An exposed patch of protein that mixes aromatic rings, carboxylates and open backbone poses a chemical problem: a partner must cover the nonpolar surface while replacing the water it strips from the polar groups. The patch studied here belonged to an Imm33 domain-containing immunity protein from Burkholderiales, and the partner was a nanobody. All structures came from modelling, and effects on binding were predicted from those structures rather than measured.

The target sequence was: MTSLTCVATEVITTRQKPVGYAYRTAPATPTDSGWRFLSGSESEKYMNQPTHYITCVLADFALEHPDVVPLLDHPAGSAFERADASEAFEAVPLE

The starting nanobody sequence was: EVQLVESGGGVVQPGGSLRLSCVASRIEVYGSNIAWYRQTPGNQRDWLATINPRGKKTYADSVKGRFTVSRDNAKNTVYLQMNSLRPEDTALYYCRDVILDYWGQGTLVTVSS

This is the structural model for those sequences.
Amino acid sequence: MTSLTCVATEVITTRQKPVGYAYRTAPATPTDSGWRFLSGSESEKYMNQPTHYITCVLADFALEHPDVVPLLDHPAGSAFERADASEAFEAVPLE
Amino acid sequence: EVQLVESGGGVVQPGGSLRLSCVASRIEVYGSNIAWYRQTPGNQRDWLATINPRGKKTYADSVKGRFTVSRDNAKNTVYLQMNSLRPEDTALYYCRDVILDYWGQGTLVTVSS
């Protein structure tokens, strides 16, 4: 079984910030789950740098960030956010 | 493969307006940071504006108040509305998917009397 991938910002993967915004887009490649994870506090300058986006194995990412696990069965077009790690994710529309 | 196709460039007088389009295929524009850049010969591409998956829009100081980025998810298109155009806005305009690092081919805008 080919492992699916996701994309997260470097502050999550390397600096271990919690996920604050998660959304699922259409897969860009056959292995892409479509999941994208942000801390929610990245500056727009930070987000404009392609090197700040890290491709991860989704299963490994979910082990590191178990609070996203309940989100993962939602379809493309889904988005979720929370103000901080102590709060539950709320579904939000993609604009 | 992912493609971004810009259109809407042309020749316009100073003070005029143009709207550029960036149509995507093989990705959804709502799923990425779509940014507009421009380039004059011999120079690097300058960032102008970005719309992110949350719908937040950011602008370079040089175009703030004159340019507006927007997105139509149903058409899989990002727009750049350019108002109050000046001769220094003459450039090749590109859109970019920042997350996946893809560029369009560019569309030429010429502002001259």

Residues were numbered sequentially along each chain, not by an antibody scheme. Each candidate was compared with the parent sequence, the best design up to that point, which changed only where stated.

The first candidate swapped isoleucine 99 to proline in CDR3, where the isoleucine lay against target Tyr53. Predicted binding was sharply reduced. Proline still touched that ring, but binder Asn33 lost its hydrogen bonds to target Tyr53 and the Met47 backbone. Proline's constrained backbone may have shifted the neighbouring loops.

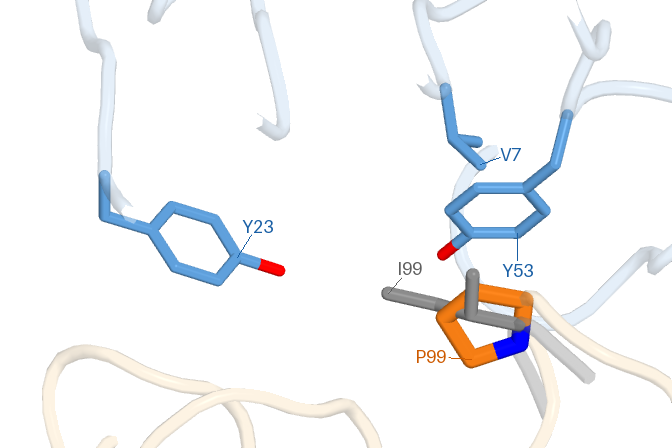
Isoleucine 99 to proline, with the old side chain in gray, the new one in orange, and target Val7, Tyr23 and Tyr53 in blue. These views use one predicted model apiece and draw its polar contacts as dashes; the text goes by what most predictions agree on, which may be fewer bonds.

Glutamate 28 to aspartate in CDR1 was paired with threonine 50 to isoleucine in CDR2. The glutamate grazed target Thr25 and Ala26, while the threonine hydrogen-bonded to target Asn48. This candidate ranked far worse. Asp28 gained a bond to the target's Ala26 backbone, but Ile50, lacking a hydroxyl, could only rest against the Asn48 amide. That lost bond was a plausible cause, although neither swap was tested alone.

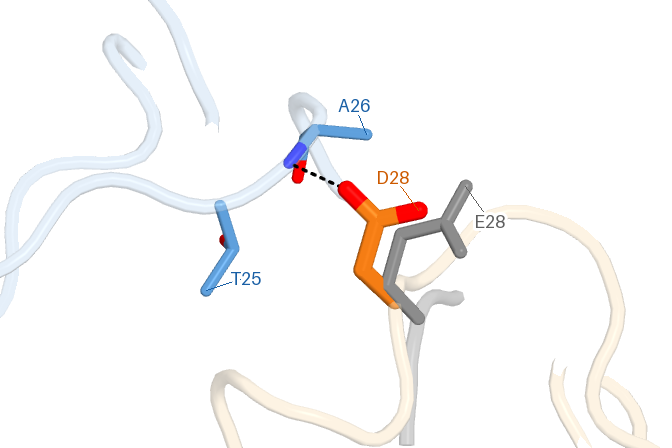
Glutamate 28 to aspartate, beside target Thr25 and Ala26.

Another candidate combined proline 53 to isoleucine in CDR2 with arginine 96 to isoleucine in CDR3. The old residues touched target Tyr23 and Pro50, respectively. Predicted binding was essentially unchanged. Ile53 reached target Tyr21 as well as Tyr23, whereas Ile96 nearly lost touch with Pro50, so a gain and a loss may have cancelled.

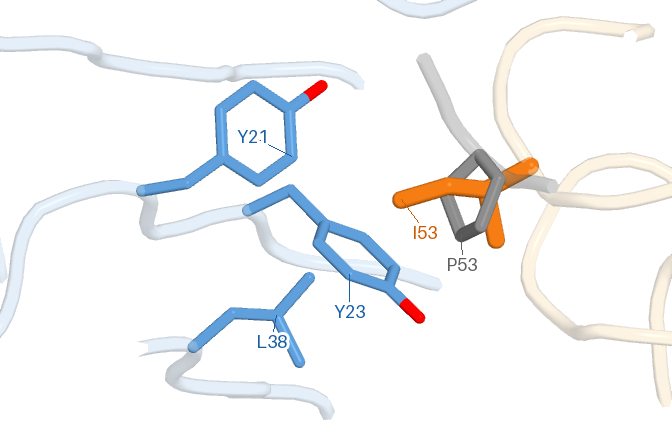
Proline 53 to isoleucine, near target Tyr21, Tyr23 and Leu38.

Proline 53 to tryptophan was then tried with threonine 58 to lysine, altering CDR2 residues that lay against target Tyr23 and Glu44, respectively. The result was expected to be a weaker binder. Trp53 spread over target Tyr21, Tyr23 and Leu38, and Lys58 stayed against Glu44 without forming a salt bridge. The contacts did not explain the decline or assign it to either swap.

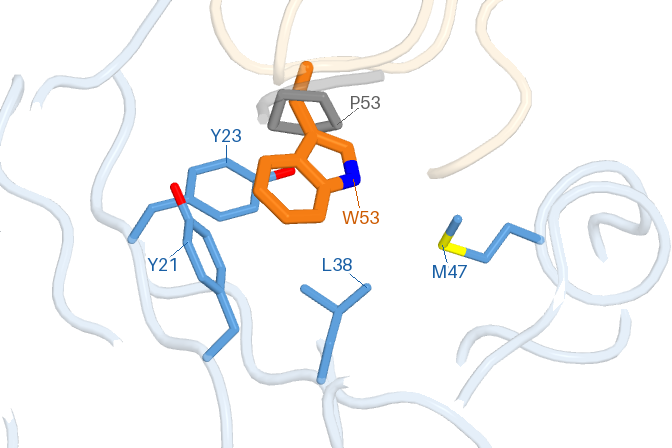
Proline 53 to tryptophan, among target Tyr21, Tyr23, Leu38 and Met47.

Threonine 50 to isoleucine was next joined by proline 53 to arginine, replacing the residues that bonded to target Asn48 and covered target Tyr23. By the model, this candidate was much less likely to bind, and it could not be placed reliably on the target. Removing a hydroxyl and bringing a charge to a largely nonpolar patch could each have contributed.

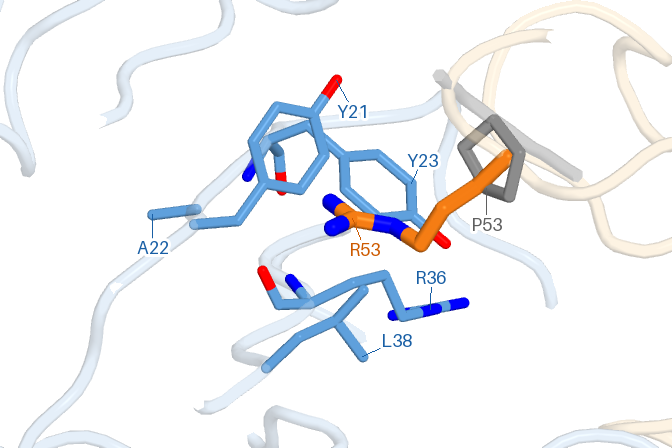
Proline 53 to arginine, laid onto the parent's pose near target Tyr21, Tyr23, Arg36 and Leu38.

In CDR1, the swap of tyrosine 30 to glutamine removed a ring that rested on target Thr25 and Leu94. Predicted binding was improved. Gln30 kept contact with Leu94 and hydrogen-bonded to its backbone, while binder Ile27 and Leu100 reached target Ala28. A slimmer, neutral side chain perhaps let the loop settle more comfortably. This candidate became the parent sequence.

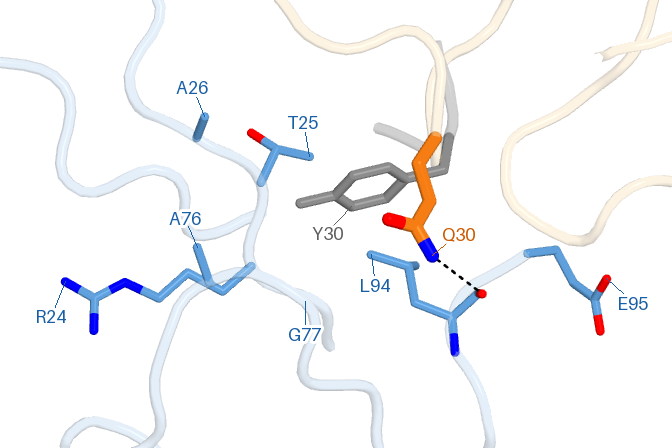
Tyrosine 30 to glutamine, near target Thr25, Leu94 and Glu95.

The neighbouring swap, glycine 31 to alanine, added a methyl group to a residue whose backbone hydrogen-bonded to target Tyr23. The candidate ranked far worse. The bond survived and the methyl touched target Tyr23 and Thr25, but other contacts disappeared, including the bond from binder Asn73 to the target's Glu95 backbone. The loop probably needed glycine's small size or conformational freedom.

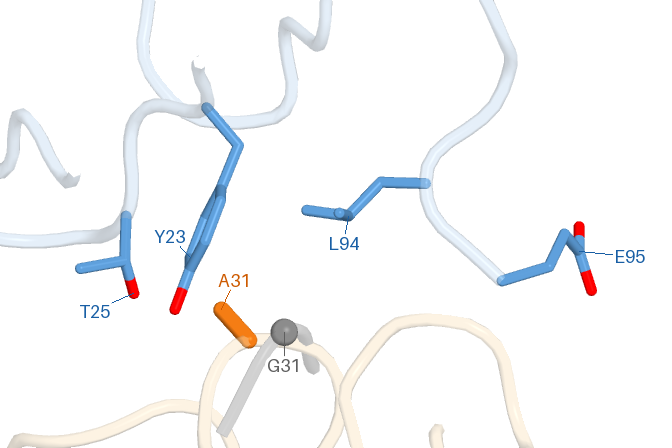
Glycine 31 to alanine, beside target Tyr23 and Thr25.

Glutamine 30 to asparagine and glycine 31 to leucine were made together, at the residues bonded to the target's Leu94 backbone and to its Tyr23. A much weaker binder was expected. Both bonds vanished: Asn30 only brushed Leu94, and Leu31 lay against target Thr25 and Leu94. Given the alanine result, crowding at position 31 was the likelier cause.

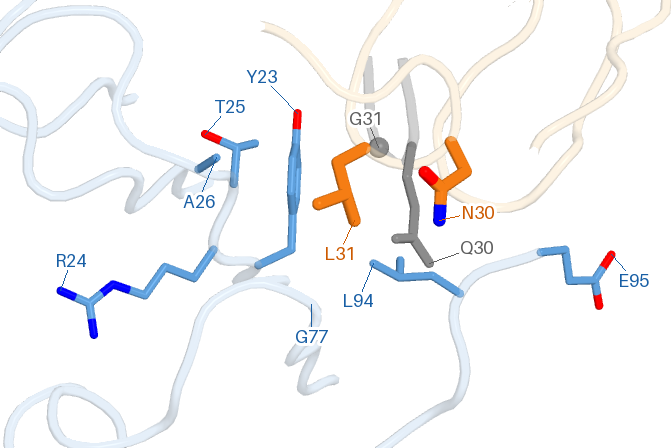
Glycine 31 to leucine and glutamine 30 to asparagine, near target Tyr23, Thr25 and Leu94.

Arginine 54 to histidine altered a CDR2 residue that lay on target Tyr21 and formed a salt bridge with target Glu81. Predicted binding was greatly reduced. His54 kept the ring contact but lost the salt bridge, presumably because histidine is shorter and mostly uncharged at neutral pH.

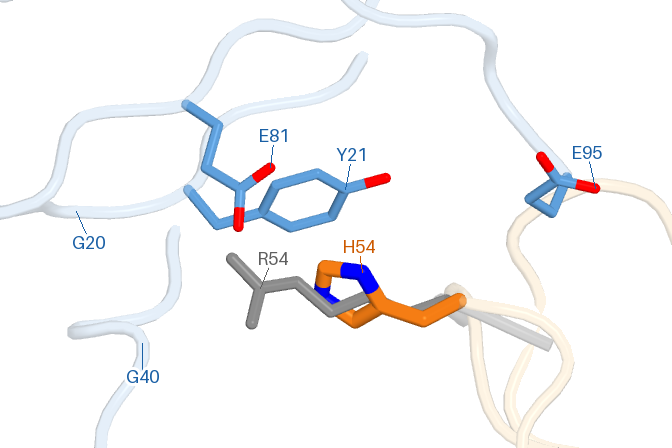
Arginine 54 to histidine, near target Tyr21 and Glu81.

Threonine 58 to lysine was then made alone, at the position resting against target Glu44. This candidate was far less likely to bind, by the model. Lys58 again touched the glutamate without an ion pair, while binder Thr50 lost its close fit against target Asn48 and binder Lys56 left Glu44. The longer chain seemed to disturb its neighbours, and may also have burdened the earlier pairing with Trp53.

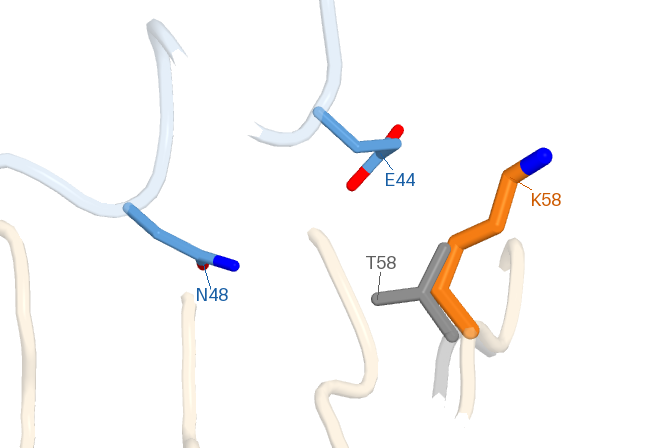
Threonine 58 to lysine, near target Glu44 and Asn48.

Glycine 31 to glutamine was combined with isoleucine 99 to leucine. In the parent sequence, these positions bonded to target Tyr23 and leaned on target Tyr53, respectively. The pair ranked far worse, and modelling gave no dependable arrangement of the complex. This fitted an intolerance of side chains at position 31, although the leucine's share remained unknown.

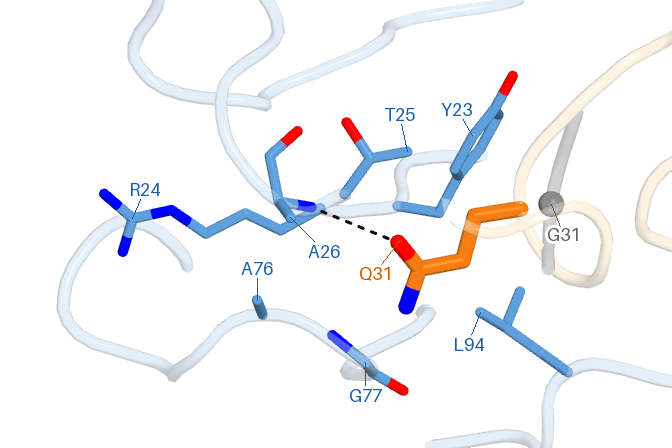
Glycine 31 to glutamine, near target Tyr23, Thr25 and Leu94.

Glutamate 28 to arginine was tried alongside glutamine 30 to asparagine. The glutamate touched target Ala26, and the glutamine bonded to the target's Leu94 backbone. The candidate was expected to be a stronger binder. Arg28 only skimmed target Thr25 and Ala26, Asn30 moved against target Glu95, and binder Trp47 recovered an earlier contact with target Asn48. These contacts offered little explanation, though reversing a negative charge may have suited this acidic target. Both swaps entered the parent sequence.

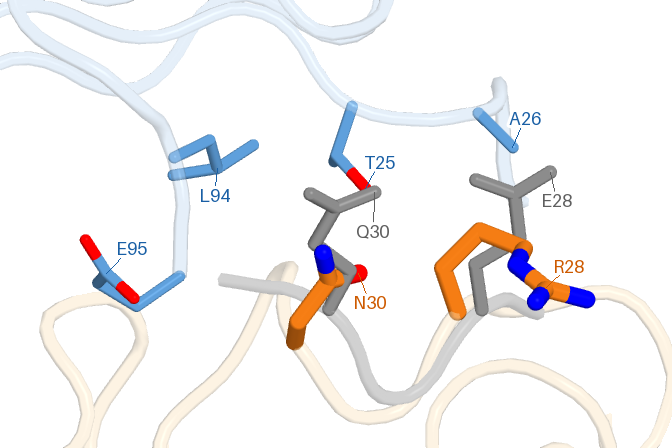
Glutamine 30 to asparagine and glutamate 28 to arginine, near target Thr25, Ala26, Leu94 and Glu95.

Asparagine 30 to arginine lengthened and charged the side chain lying against target Glu95. Predicted binding was markedly reduced. Arg30 formed no salt bridge with the glutamate, instead touching target Leu94 and bonding to its backbone, just as glutamine had. The bond alone therefore could not account for the preferences here, and arginine's size or charge may have been the obstacle.

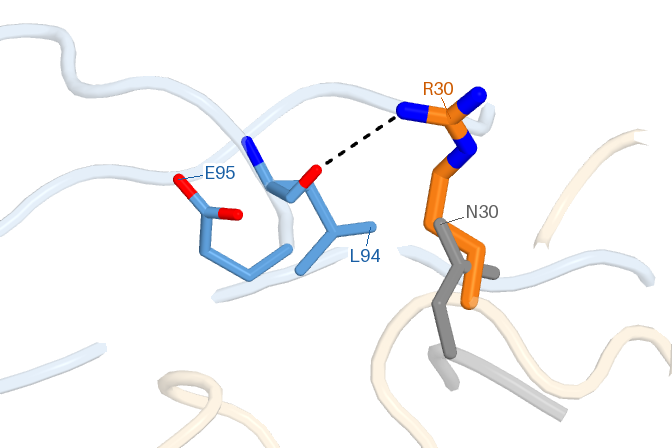
Asparagine 30 to arginine, beside target Leu94 and Glu95.

Arginine 28 to asparagine replaced a residue in only glancing contact with target Thr25 and Ala26. It ranked worse. Asn28 made the same faint contacts, so the arginine's advantage perhaps came from its charge acting at a distance.

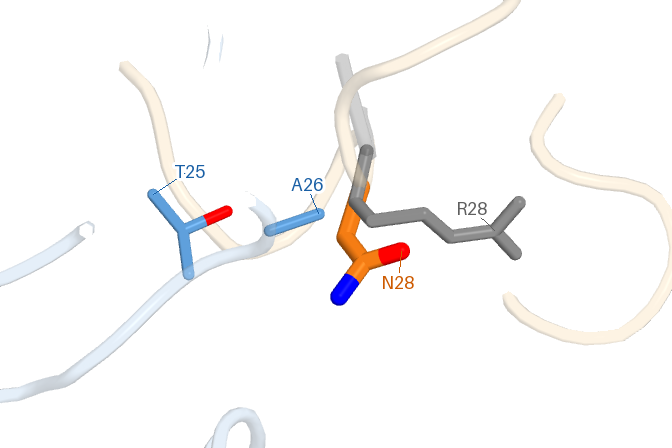
Arginine 28 to asparagine, beside target Thr25 and Ala26.

Proline 53 to phenylalanine, made on its own, revisited the contact with target Tyr23. By the model, the candidate was more likely to bind. Phe53 covered target Tyr21, Tyr23 and Leu38, and binder Val98 gained a contact with target Gln49. A flat, nonpolar ring plausibly buried more of this patch than proline could. The swap was kept in the parent sequence.

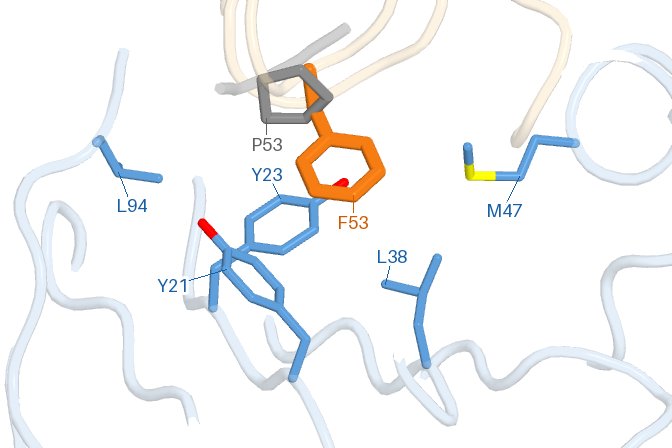
Proline 53 to phenylalanine, among target Tyr21, Tyr23, Leu38 and Met47.

Arginine 26 to serine shortened a CDR1 residue that lay on target Ala28 and hydrogen-bonded to its backbone. Predicted binding stayed about level. Ser26 lost the bond and barely reached target Pro27 and Ala28, suggesting that the original interaction contributed little.

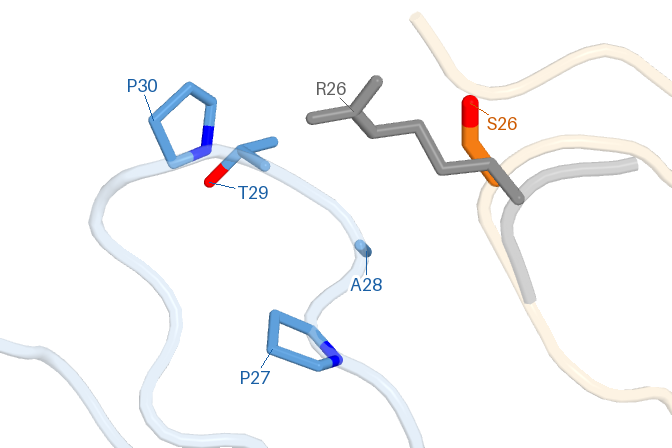
Arginine 26 to serine, near target Pro27 and Ala28.

Phenylalanine 53 to tryptophan was paired with arginine 96 to leucine. The phenylalanine covered target Tyr21, Tyr23 and Leu38, and the arginine lay on target Pro50. This candidate was expected to bind more weakly. Trp53 added a hydrogen bond to target Tyr21 and a contact with Met47, but Leu96 hardly reached Pro50, and binder Arg71 lost its bond to the target's Glu95 backbone. Either the larger ring or the shorter residue at 96 could have been responsible.

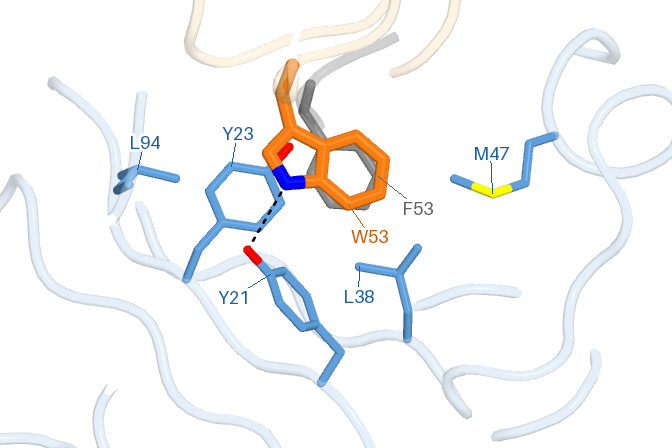
Phenylalanine 53 to tryptophan, among target Tyr21, Tyr23, Leu38 and Met47.

The best design overall thus differed from the start by glutamate 28 to arginine, tyrosine 30 to asparagine and proline 53 to phenylalanine. It ranked far better than the starting nanobody, and its interface was predicted with confidence.

Its sequence was: EVQLVESGGGVVQPGGSLRLSCVASRIRVNGSNIAWYRQTPGNQRDWLATINFRGKKTYADSVKGRFTVSRDNAKNTVYLQMNSLRPEDTALYYCRDVILDYWGQGTLVTVSS

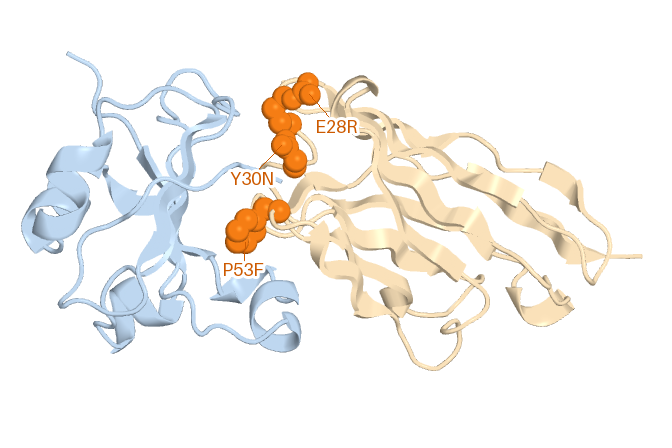
The final complex, with the target in pale blue, the binder in pale orange and the side chains that differ from the start as orange spheres.

For this target, the predictions favored phenylalanine at binder position 53 over target Tyr21, Tyr23 and Leu38, with Arg54 beside it pairing with target Glu81. In CDR1 they favored glycine at 31 against target Tyr23, a neutral amide at 30 and arginine at 28, while position 26 tolerated serine. The preferred models also kept a polar network: binder Asn33 bonded to target Tyr53 and the Met47 backbone, binder Thr50 to target Asn48, and binder Asn52 to target Glu44, with binder Thr58 alongside. In CDR3, they retained Ile99 on target Tyr53, and Arg96, Val98 and Asp101 around target Pro50.

The predictions disfavored every side chain tried at binder position 31, proline at 99, histidine at 54, and long cations at 30 or 58, despite the target glutamates nearby. Isoleucine at 50 and tryptophan at 53 were also suspect, though each was tried only alongside another swap. Added contacts did not reliably improve predicted binding, particularly when existing hydrogen bonds were lost.